# A nanobody meets a DUF6504 domain

One arginine stands out on this target. It projects from a β-strand, and in the starting model the nanobody gathers a cluster of aspartates around it. The target is a DUF6504 domain-containing protein from Actinomycetota. Every structure we discuss, and everything we conclude about binding, is computed rather than measured.

Target sequence: MVTLIEEPVDVSAVFRGGRLRPTAFLWRGRRYDIRRVLGTYRLLKGRYLELHYSVMSDNPEVYELRFSTEGMSWSLVRVHSEG

Starting nanobody: QVQLQESGGGLVQAGGSLRLSCAASGTTGRILAMGWYRQAPGKEREFVAAIYDDGDTDYADSVKGRFTISRDNAKNTVYLQMNSLKPEDTAVYYCAVFTRNRPTGIYGLYWGQGTQVTVSS

Structure prediction before any mutation:
């Protein structure tokens, strides 16, 4: 099941080997520590780049985060869940 | 259809060991991660351990140094070696498999039926 969210979130991130990597996010008052980035992709929206990260946390779901260079901001785009 | 066959649960004394197994079949995409979650009575299901498609591993802090996750790629089977078991480890243990369906790009999350682990004091 895929649920569209499209909400701003706070994200902790690091640069490692010259690549931006999220490490945790805060969504609806709850902290999600990122165990693994399962996949990434990039989109060009006009002259701005959007970086997408599909991440695994302690919860049994996959969270898709987006970093937009237009606003230098993070959003939770969608959640992939069981079934 | 993805099928998960779990085994290895049971009753054991504190300080003892158990080894859980979970065999995955019927996968239609790339397996990105295999792992274990657990649920104790009156508690939410919590992460225990995972092994990823590059062989990297991850553990909950409460089990680090006592539990070891491993995988047999040829059999699509994940194992959890549980040593130095404590009564607090008593729970139903669930195998979890994370996939990515290549044609659709959608992530799949699959669960086993659960196996009871009981650690007596």
């Amino acid at each position: 099941m895929v649920t569209l969210i499209e909400e701003p979130v706070d994200v902790s991130a690091v640069f490692r080997g010259g690549r931006l990597r999220p490490t945790a996010f805060l969504w609806r008052g709850r902290r999600y520590d990122i165990r693994r980035v399962l996949g990434t992709y990039r989109l060009l929206k006009g002259r701005y780049l959007e970086l997408h990260y599909s991440v695994m946390s302690d919860n049994p779901e996959v969270y898709e985060l987006r970093f937009s260079t237009e606003g230098m901001s993070w959003s939770l785009v969608r959640v992939h869940s069981e079934g | 259809q993805v099928q998960l066959q779990e085994s290895g649960g049971g009753l054991v004394q504190a300080g003892g060991s158990l080894r859980l197994s979970c065999a995955a079949s019927g996968t239609t995409g790339r397996i990105l991660a295999m792992g274990w979650y657990r649920q104790a009575p009156g508690k939410e299901r919590e992460f225990v351990a995972a092994i990823y498609d590059d062989g990297d591993t991850d553990y909950a802090d409460s089990v680090k140094g006592r539990f070891t996750i491993s995988r047999d790629n040829a059999k699509n089977t994940v194992y959890l070696q549980m040593n130095s078991l404590k009564p607090e480890d008593t729970a139903v243990y669930y195998c979890a498999v994370f996939t990515r369906n290549r044609p659709t790009g959608i992530y799949g999350l699959y669960w086993g039926q659960g196996t009871q682990v009981t650690v007596s004091s």

Residues are numbered sequentially along each chain, not by an antibody scheme. Our arginine is the target's Arg36, salt-bridged to the binder's Asp53, Asp54 and Asp56 in CDR2. Next door, target Arg35 pairs with binder Asp58. CDR3 lies across the neighbouring sheet, and the framework reaches target Pro60.

All mutations are in the binder. Each variant is made from, and compared with, the best design so far, which we call the baseline.

## 1. L32R and D56N

Leu32 in CDR1 rests against target Leu38, and Asp56 pairs with Arg36. Changing both brings a large predicted loss. The model finds no reliable pose, so we have no new contacts to read. Both mutations make the binder more positive near the target's arginines, a plausible cause. We keep the starting design.

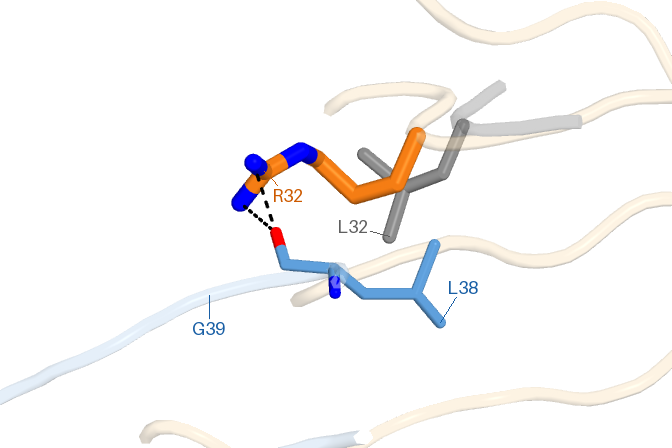
L32R beside target Leu38 and Gly39, with the old side chain gray, the new one orange and target residues blue. Only one of the repeated predictions is pictured each time, with dashes for its possible hydrogen bonds; the discussion ignores those that don't recur across predictions.

## 2. D58Y and Y107S

Asp58 lies along Arg35 and forms a salt bridge with it. Tyr107 in CDR3 covers target Leu38, Ser54, Val62 and His80, and hydrogen-bonds to Ser54. This variant is far less likely to bind, by the model, which cannot place it with confidence. Losing the charge, the ring or both could be responsible.

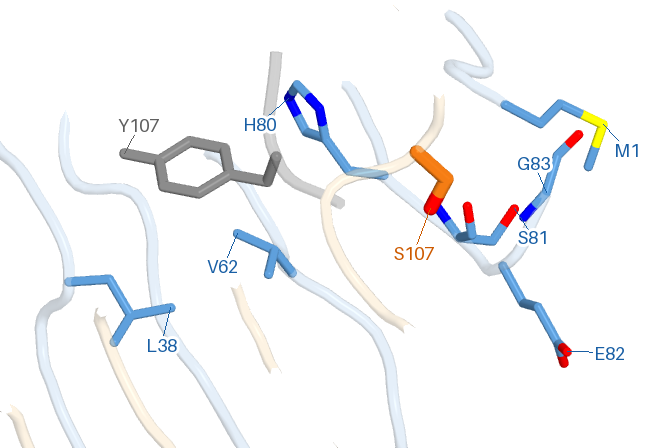
Y107S, overlaid on the earlier design's pose, with target residues including Leu38, Val62 and His80.

## 3. L32N and G105R

Leu32 touches Leu38, while Gly105 in CDR3 has no lasting contact. Predicted binding is improved, and this variant becomes the baseline.

Asn32 only grazes Leu38, but Arg105 lies against target Tyr41, and the backbone of binder Tyr107 gains a hydrogen bond to His80. Arginine pairs well with aromatic rings, which may explain the gain, though we cannot separate the two mutations.

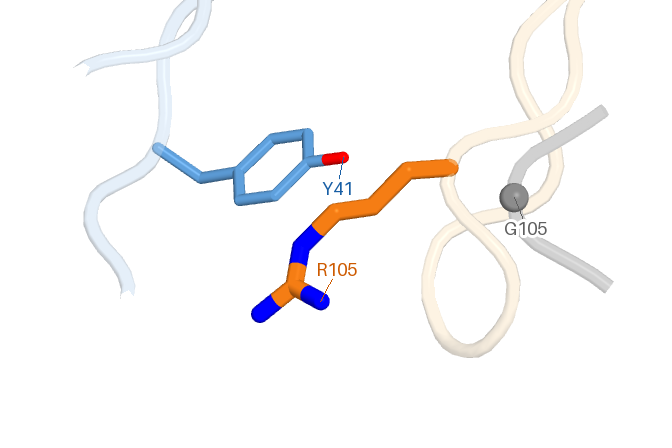
G105R next to target Tyr41.

## 4. Y107D

In this baseline, Tyr107 covers the same patch and also hydrogen-bonds to the backbone of target Gly39. Aspartate here is predicted to be severely damaging.

Asp107 hydrogen-bonds to Ser54 but gives up the packing. Other contacts shift too, and binder Asp53 loses Arg36. A small, charged side chain probably cannot cover this partly hydrophobic surface.

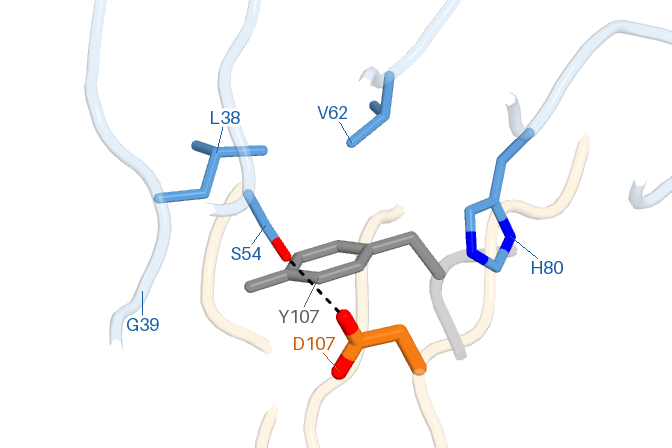
Y107D among target Leu38, Gly39, Ser54, Val62 and His80.

## 5. Y107H

Again we start from Tyr107 on the patch around Leu38 and Val62. Histidine is predicted to be tolerated, with no clear advantage, so tyrosine stays.

His107 covers the same residues, hydrogen-bonds to Ser54 and keeps the backbone bond to His80. Binder Asn32 and Arg100 also settle closer to the target. Since aspartate reaches Ser54 too, the likely difference is the flat ring.

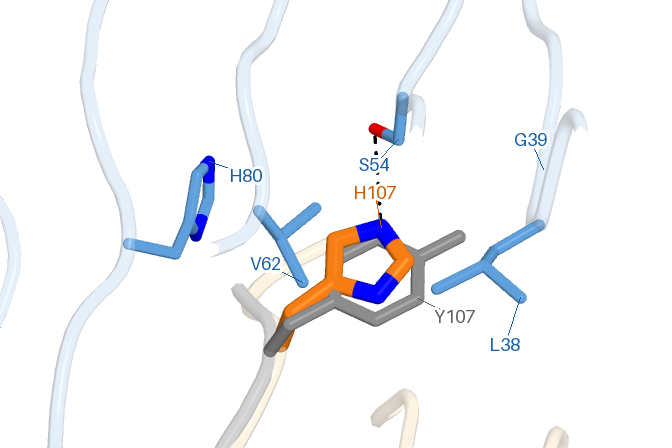
Y107H with target Leu38, Gly39, Ser54, Val62 and His80.

## 6. D56Y and R105F

Asp56 pairs with Arg36, and Arg105 leans on Tyr41. Making both aromatic is predicted to destabilize the complex greatly, and no dependable pose emerges. The missing charge beside Arg36 is a reasonable suspect, but either mutation could contribute.

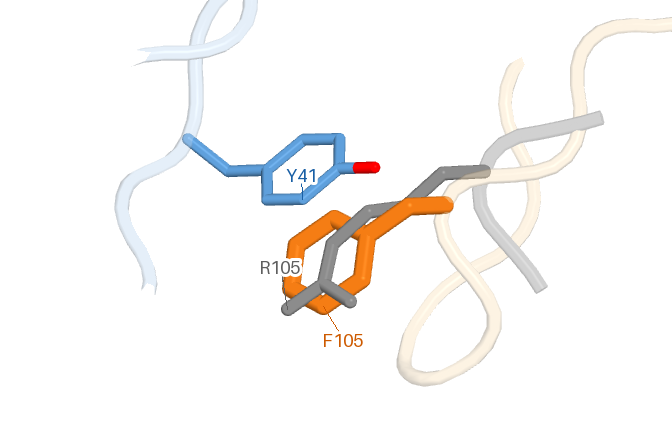
R105F beside target Tyr41.

## 7. L109Y

Leu109 in CDR3 contacts target Pro60, Glu61 and Ser81. With tyrosine, predicted binding is essentially unchanged, and the baseline stands.

Tyr109 extends to Glu82, hydrogen-bonds to Glu61 and makes a backbone-to-backbone bond with Gly83. Binder Phe98 trades Val62 for Pro60, while binder Tyr52 loses Met56 and Trp111 loses Glu82. The gains and losses may simply cancel.

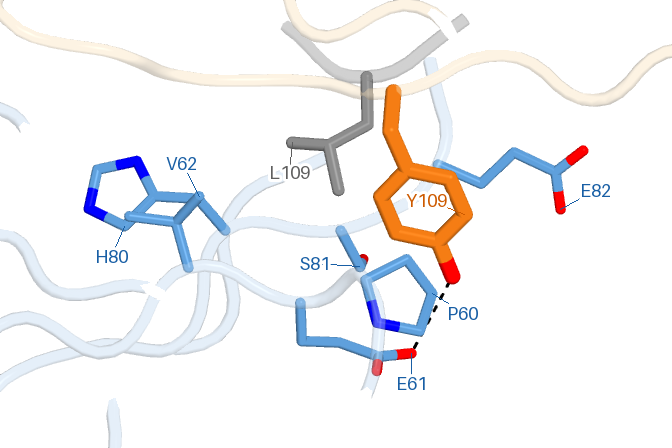
L109Y near target Pro60, Glu61, Ser81 and Glu82.

## 8. D58P and R100Y

Asp58 is the partner of Arg35, whereas Arg100 in CDR3 only brushes target Thr40. Predicted binding is sharply reduced, and the placement becomes uncertain. Proline removes the charge and may distort the binder's strand, although the tyrosine's share is unknown.

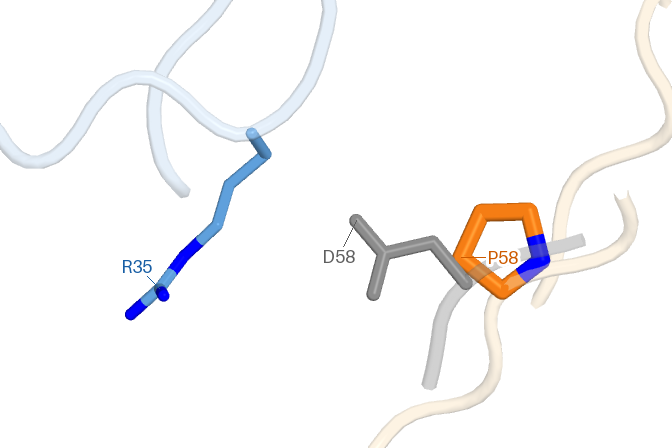
D58P next to target Arg35.

## 9. Y107F

This mutation removes just the hydroxyl from Tyr107, the residue that covers the sheet and bonds to Gly39. The variant is about as likely to bind, by the model, and we retain tyrosine.

Phe107 lies against Leu38, Gly39 and Ser54 and keeps the backbone bond to His80, though it no longer packs against Val62 or His80. Together with histidine, this suggests that the ring matters and the hydroxyl is dispensable.

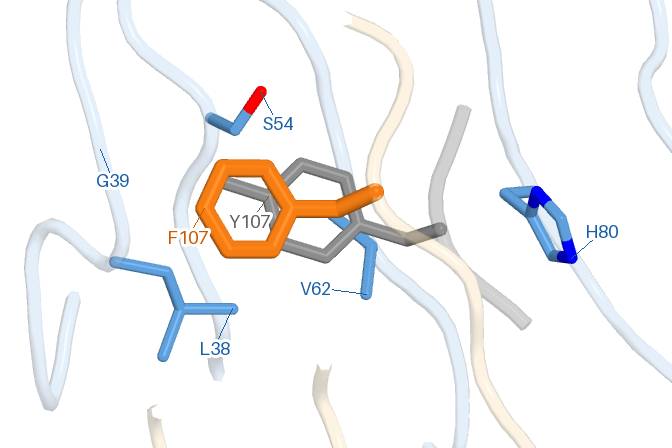
Y107F among target Leu38, Gly39, Ser54, Val62 and His80.

## 10. D54E

Asp54 belongs to the cluster around Arg36. Lengthening it by one carbon gives a predicted loss, so aspartate remains.

Glu54 still forms the salt bridge, and the only contact lost is a distant one, between binder Leu109 and Glu61. The contacts do not explain this well. Perhaps the shorter side chain suits the loop's geometry better.

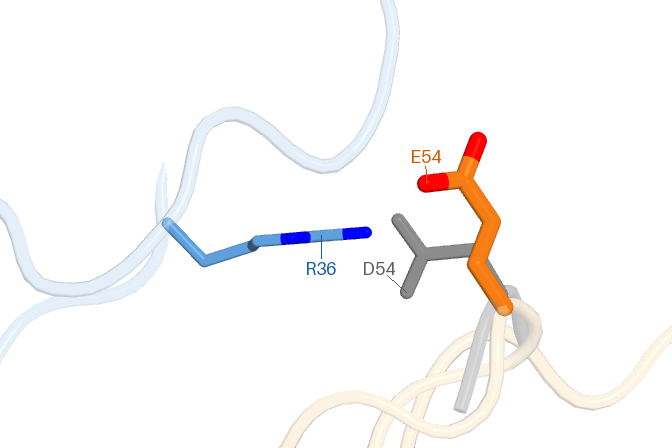
D54E beside target Arg36.

## 11. R105M and I106M

Arg105 rests on Tyr41, and its neighbour Ile106 on target Val2 and His80. The pair of methionines is predicted to be damaging.

Met105 hardly reaches Tyr41. Met106 keeps Val2 but exchanges His80 for Arg78, and binder Leu109 leaves Pro60 as framework Arg45 arrives there. Weaker contact with Tyr41 may be the cost, but so may the shift at position 106.

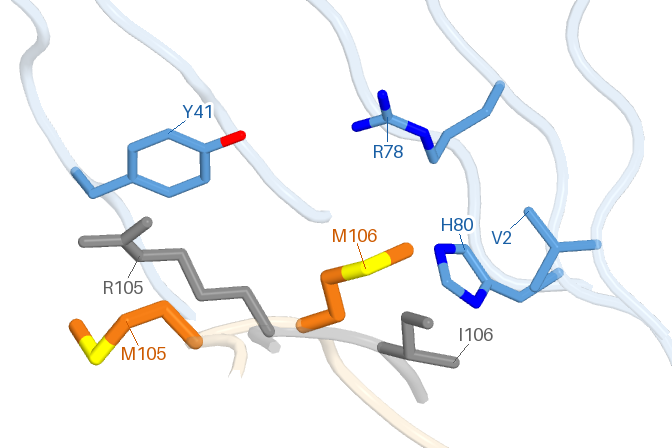
R105M and I106M with target Val2, Tyr41, Arg78 and His80.

## 12. A50P and D58L

Ala50 in CDR2 sits lightly against target Met56, and Asp58 pairs with Arg35. The result is a large predicted loss, with no trustworthy pose. Leucine cannot make the salt bridge, and proline may disturb the binder's sheet. Either could be enough.

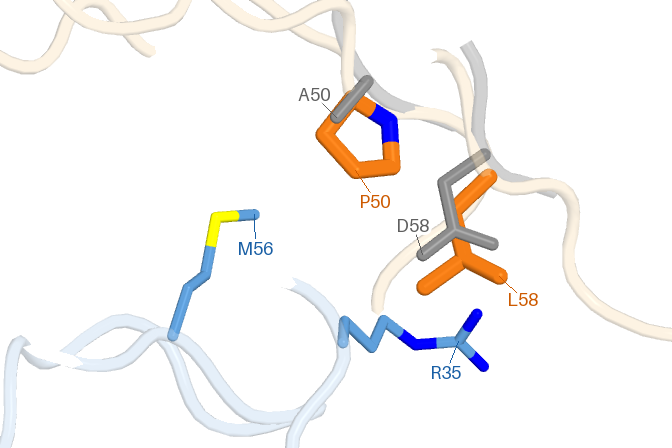
A50P and D58L, overlaid on the earlier design's pose, with target Arg35 and Met56.

## 13. R105F and Y107R

Here Arg105, on Tyr41, becomes aromatic, while Tyr107, on the Leu38 patch, becomes arginine. This is predicted to destabilize the complex severely.

Phe105 still lies against Tyr41, but Arg107 makes no stable contact, and binder Leu109 loses Pro60. The uncovered patch is the likelier cause, since it echoes Y107D, although the mutations are not separated.

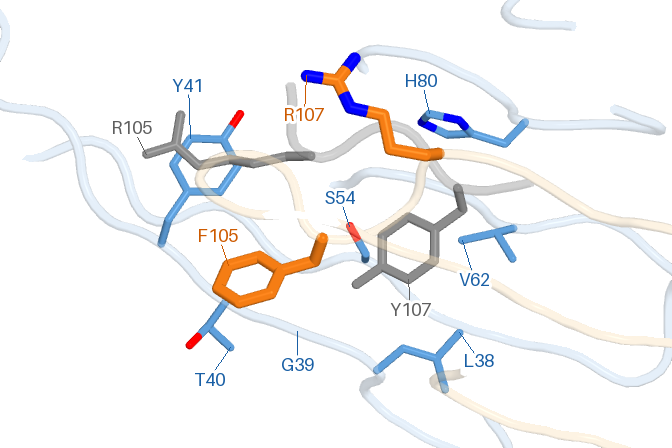
R105F and Y107R with target residues including Leu38, Tyr41, Val62 and His80.

## 14. D54G and Y59I

Asp54 pairs with Arg36, and Tyr59 in CDR2 hydrogen-bonds through its backbone to Arg35. Predicted binding is greatly reduced.

Gly54 has no steady partner, and Ile59 scarcely meets Arg35. Asp53 also loses its salt bridge, Asp58 its packing against Arg35, and Leu109 its hold on Pro60. The binder's CDR2 appears to loosen as a unit.

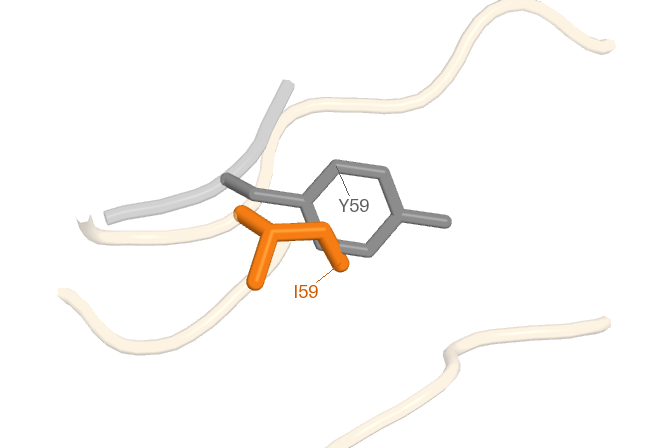
A close-up of Y59I, with no target residue near enough to be drawn.

## 15. D56Y and Y107Q

Asp56 engages Arg36, and Tyr107 covers the patch around Leu38. By the model, this variant is much less likely to bind.

Tyr56 merely skims Arg36, and Gln107 only brushes Ser54 and His80. Binder Arg45 takes over Pro60 from Leu109 and forms a salt bridge with Glu82. That apparently cannot offset weakening two regions at once.

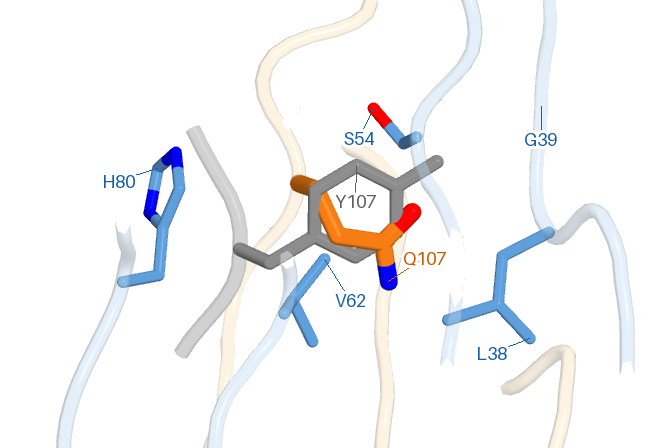
Y107Q with target Leu38, Gly39, Ser54, Val62 and His80.

## 16. R100F and L109V

Arg100 grazes Thr40, and Leu109 touches Pro60, Glu61 and Ser81. Together these mutations are predicted to be advantageous, and we carry both forward.

Phe100 has no persistent target contact, and Val109 keeps only Ser81, while binder Phe98 gains Pro60. The contacts offer little explanation. Valine may help CDR3 settle, or removing a positive charge may help, and neither is tested alone.

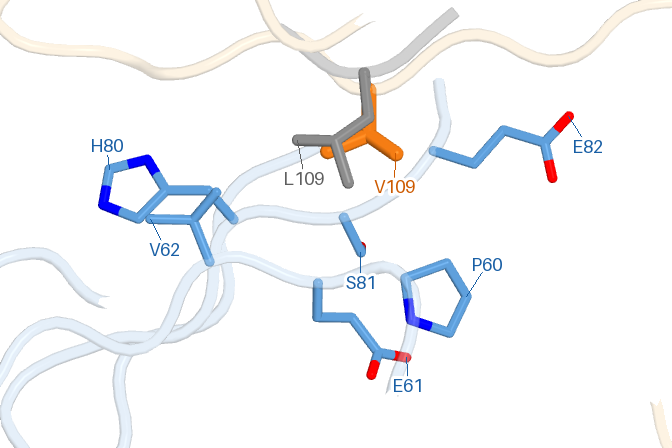
L109V near target Pro60, Glu61, Val62, His80 and Ser81.

## 17. D58E and R105N

Asp58 pairs with Arg35, and Arg105 rests on Tyr41. These mutations are predicted to be heavily damaging.

Glu58 still lies along Arg35, but without the salt bridge. Asn105 leaves Tyr41 and just grazes His80. Binder Asp53 loses Arg36 and Tyr107 loses its bond to Gly39, though framework Glu44 pairs with target Arg30. Keeping a charge does not guarantee keeping its partner, but the loss may come from either position.

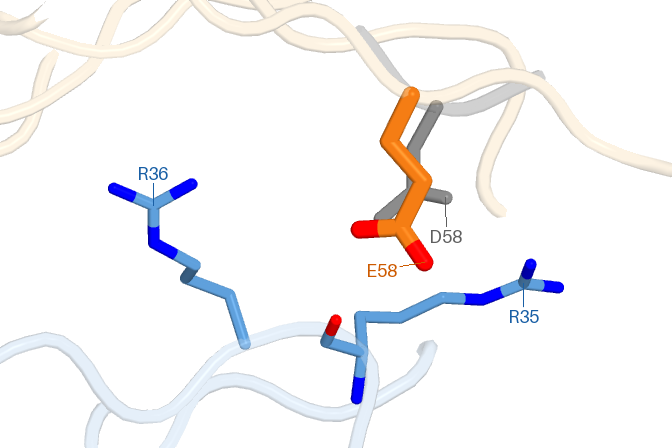
D58E beside target Arg35 and Arg36.

## 18. V109I

Val109 touches only Ser81. Adding one carbon gives a predicted gain, and isoleucine joins the baseline.

Ile109 reaches His80 as well as Ser81, while binder Tyr107 gives up its bond to Gly39, which Y107F already suggests is optional. Isoleucine probably fills this space better while keeping valine's strand-friendly branching.

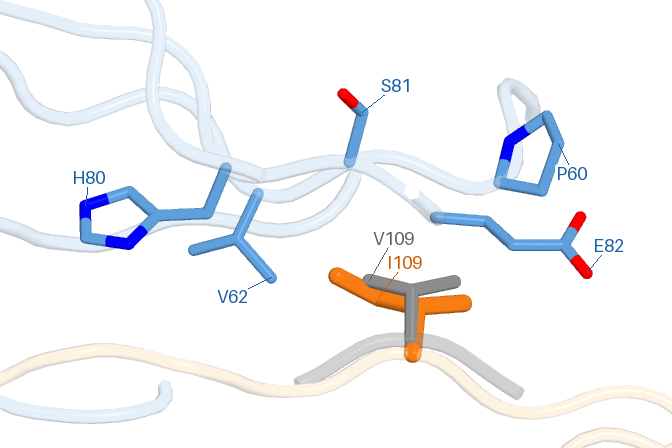
V109I with target Pro60, Val62, His80, Ser81 and Glu82.

## What this target wants

The best design overall is variant 18, carrying L32N, R100F, G105R and L109I. Its modelled interface is confident, and it is predicted to be far more likely to bind than the starting nanobody.

Final sequence: QVQLQESGGGLVQAGGSLRLSCAASGTTGRINAMGWYRQAPGKEREFVAAIYDDGDTDYADSVKGRFTISRDNAKNTVYLQMNSLKPEDTAVYYCAVFTFNRPTRIYGIYWGQGTQVTVSS

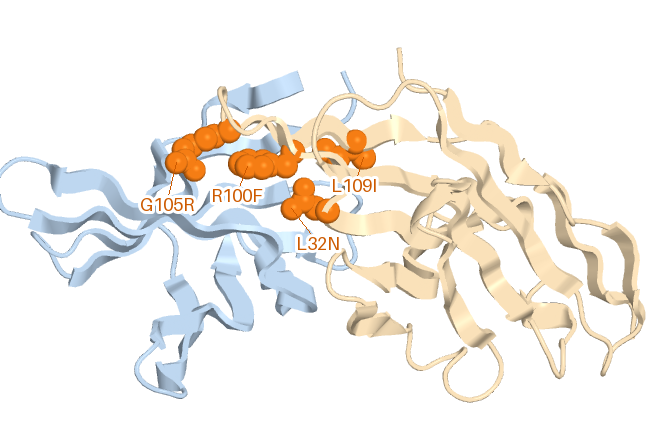
The final complex, with the target pale blue, the binder pale orange and side chains that differ from the start as orange spheres.

The predictions favor short acidic side chains facing the target's arginines: Asp53, Asp54 and Asp56 for Arg36, and Asp58 for Arg35. Even glutamate is a predicted loss at position 54. The evidence at 56 and 58 comes only from paired mutations, and Asp53 is never varied.

Over target Leu38, Ser54, Val62 and His80, they favor an aromatic ring at binder position 107, whether tyrosine, histidine or phenylalanine. Beside it, they favor isoleucine over valine at 109 and, less certainly, arginine at 105 against Tyr41. The binder's Tyr37, Phe47, Tyr52, Phe98 and Trp111 supply further aromatic packing around target Arg35, Met56 and Pro60, though no variant tests them.

The predictions argue against neutralizing or lengthening the CDR2 aspartates, and against small or charged side chains at 107. Prolines at 50 and 58 also deserve caution. Above all, they favor a binder that keeps the target's arginines paired and the neighbouring sheet covered.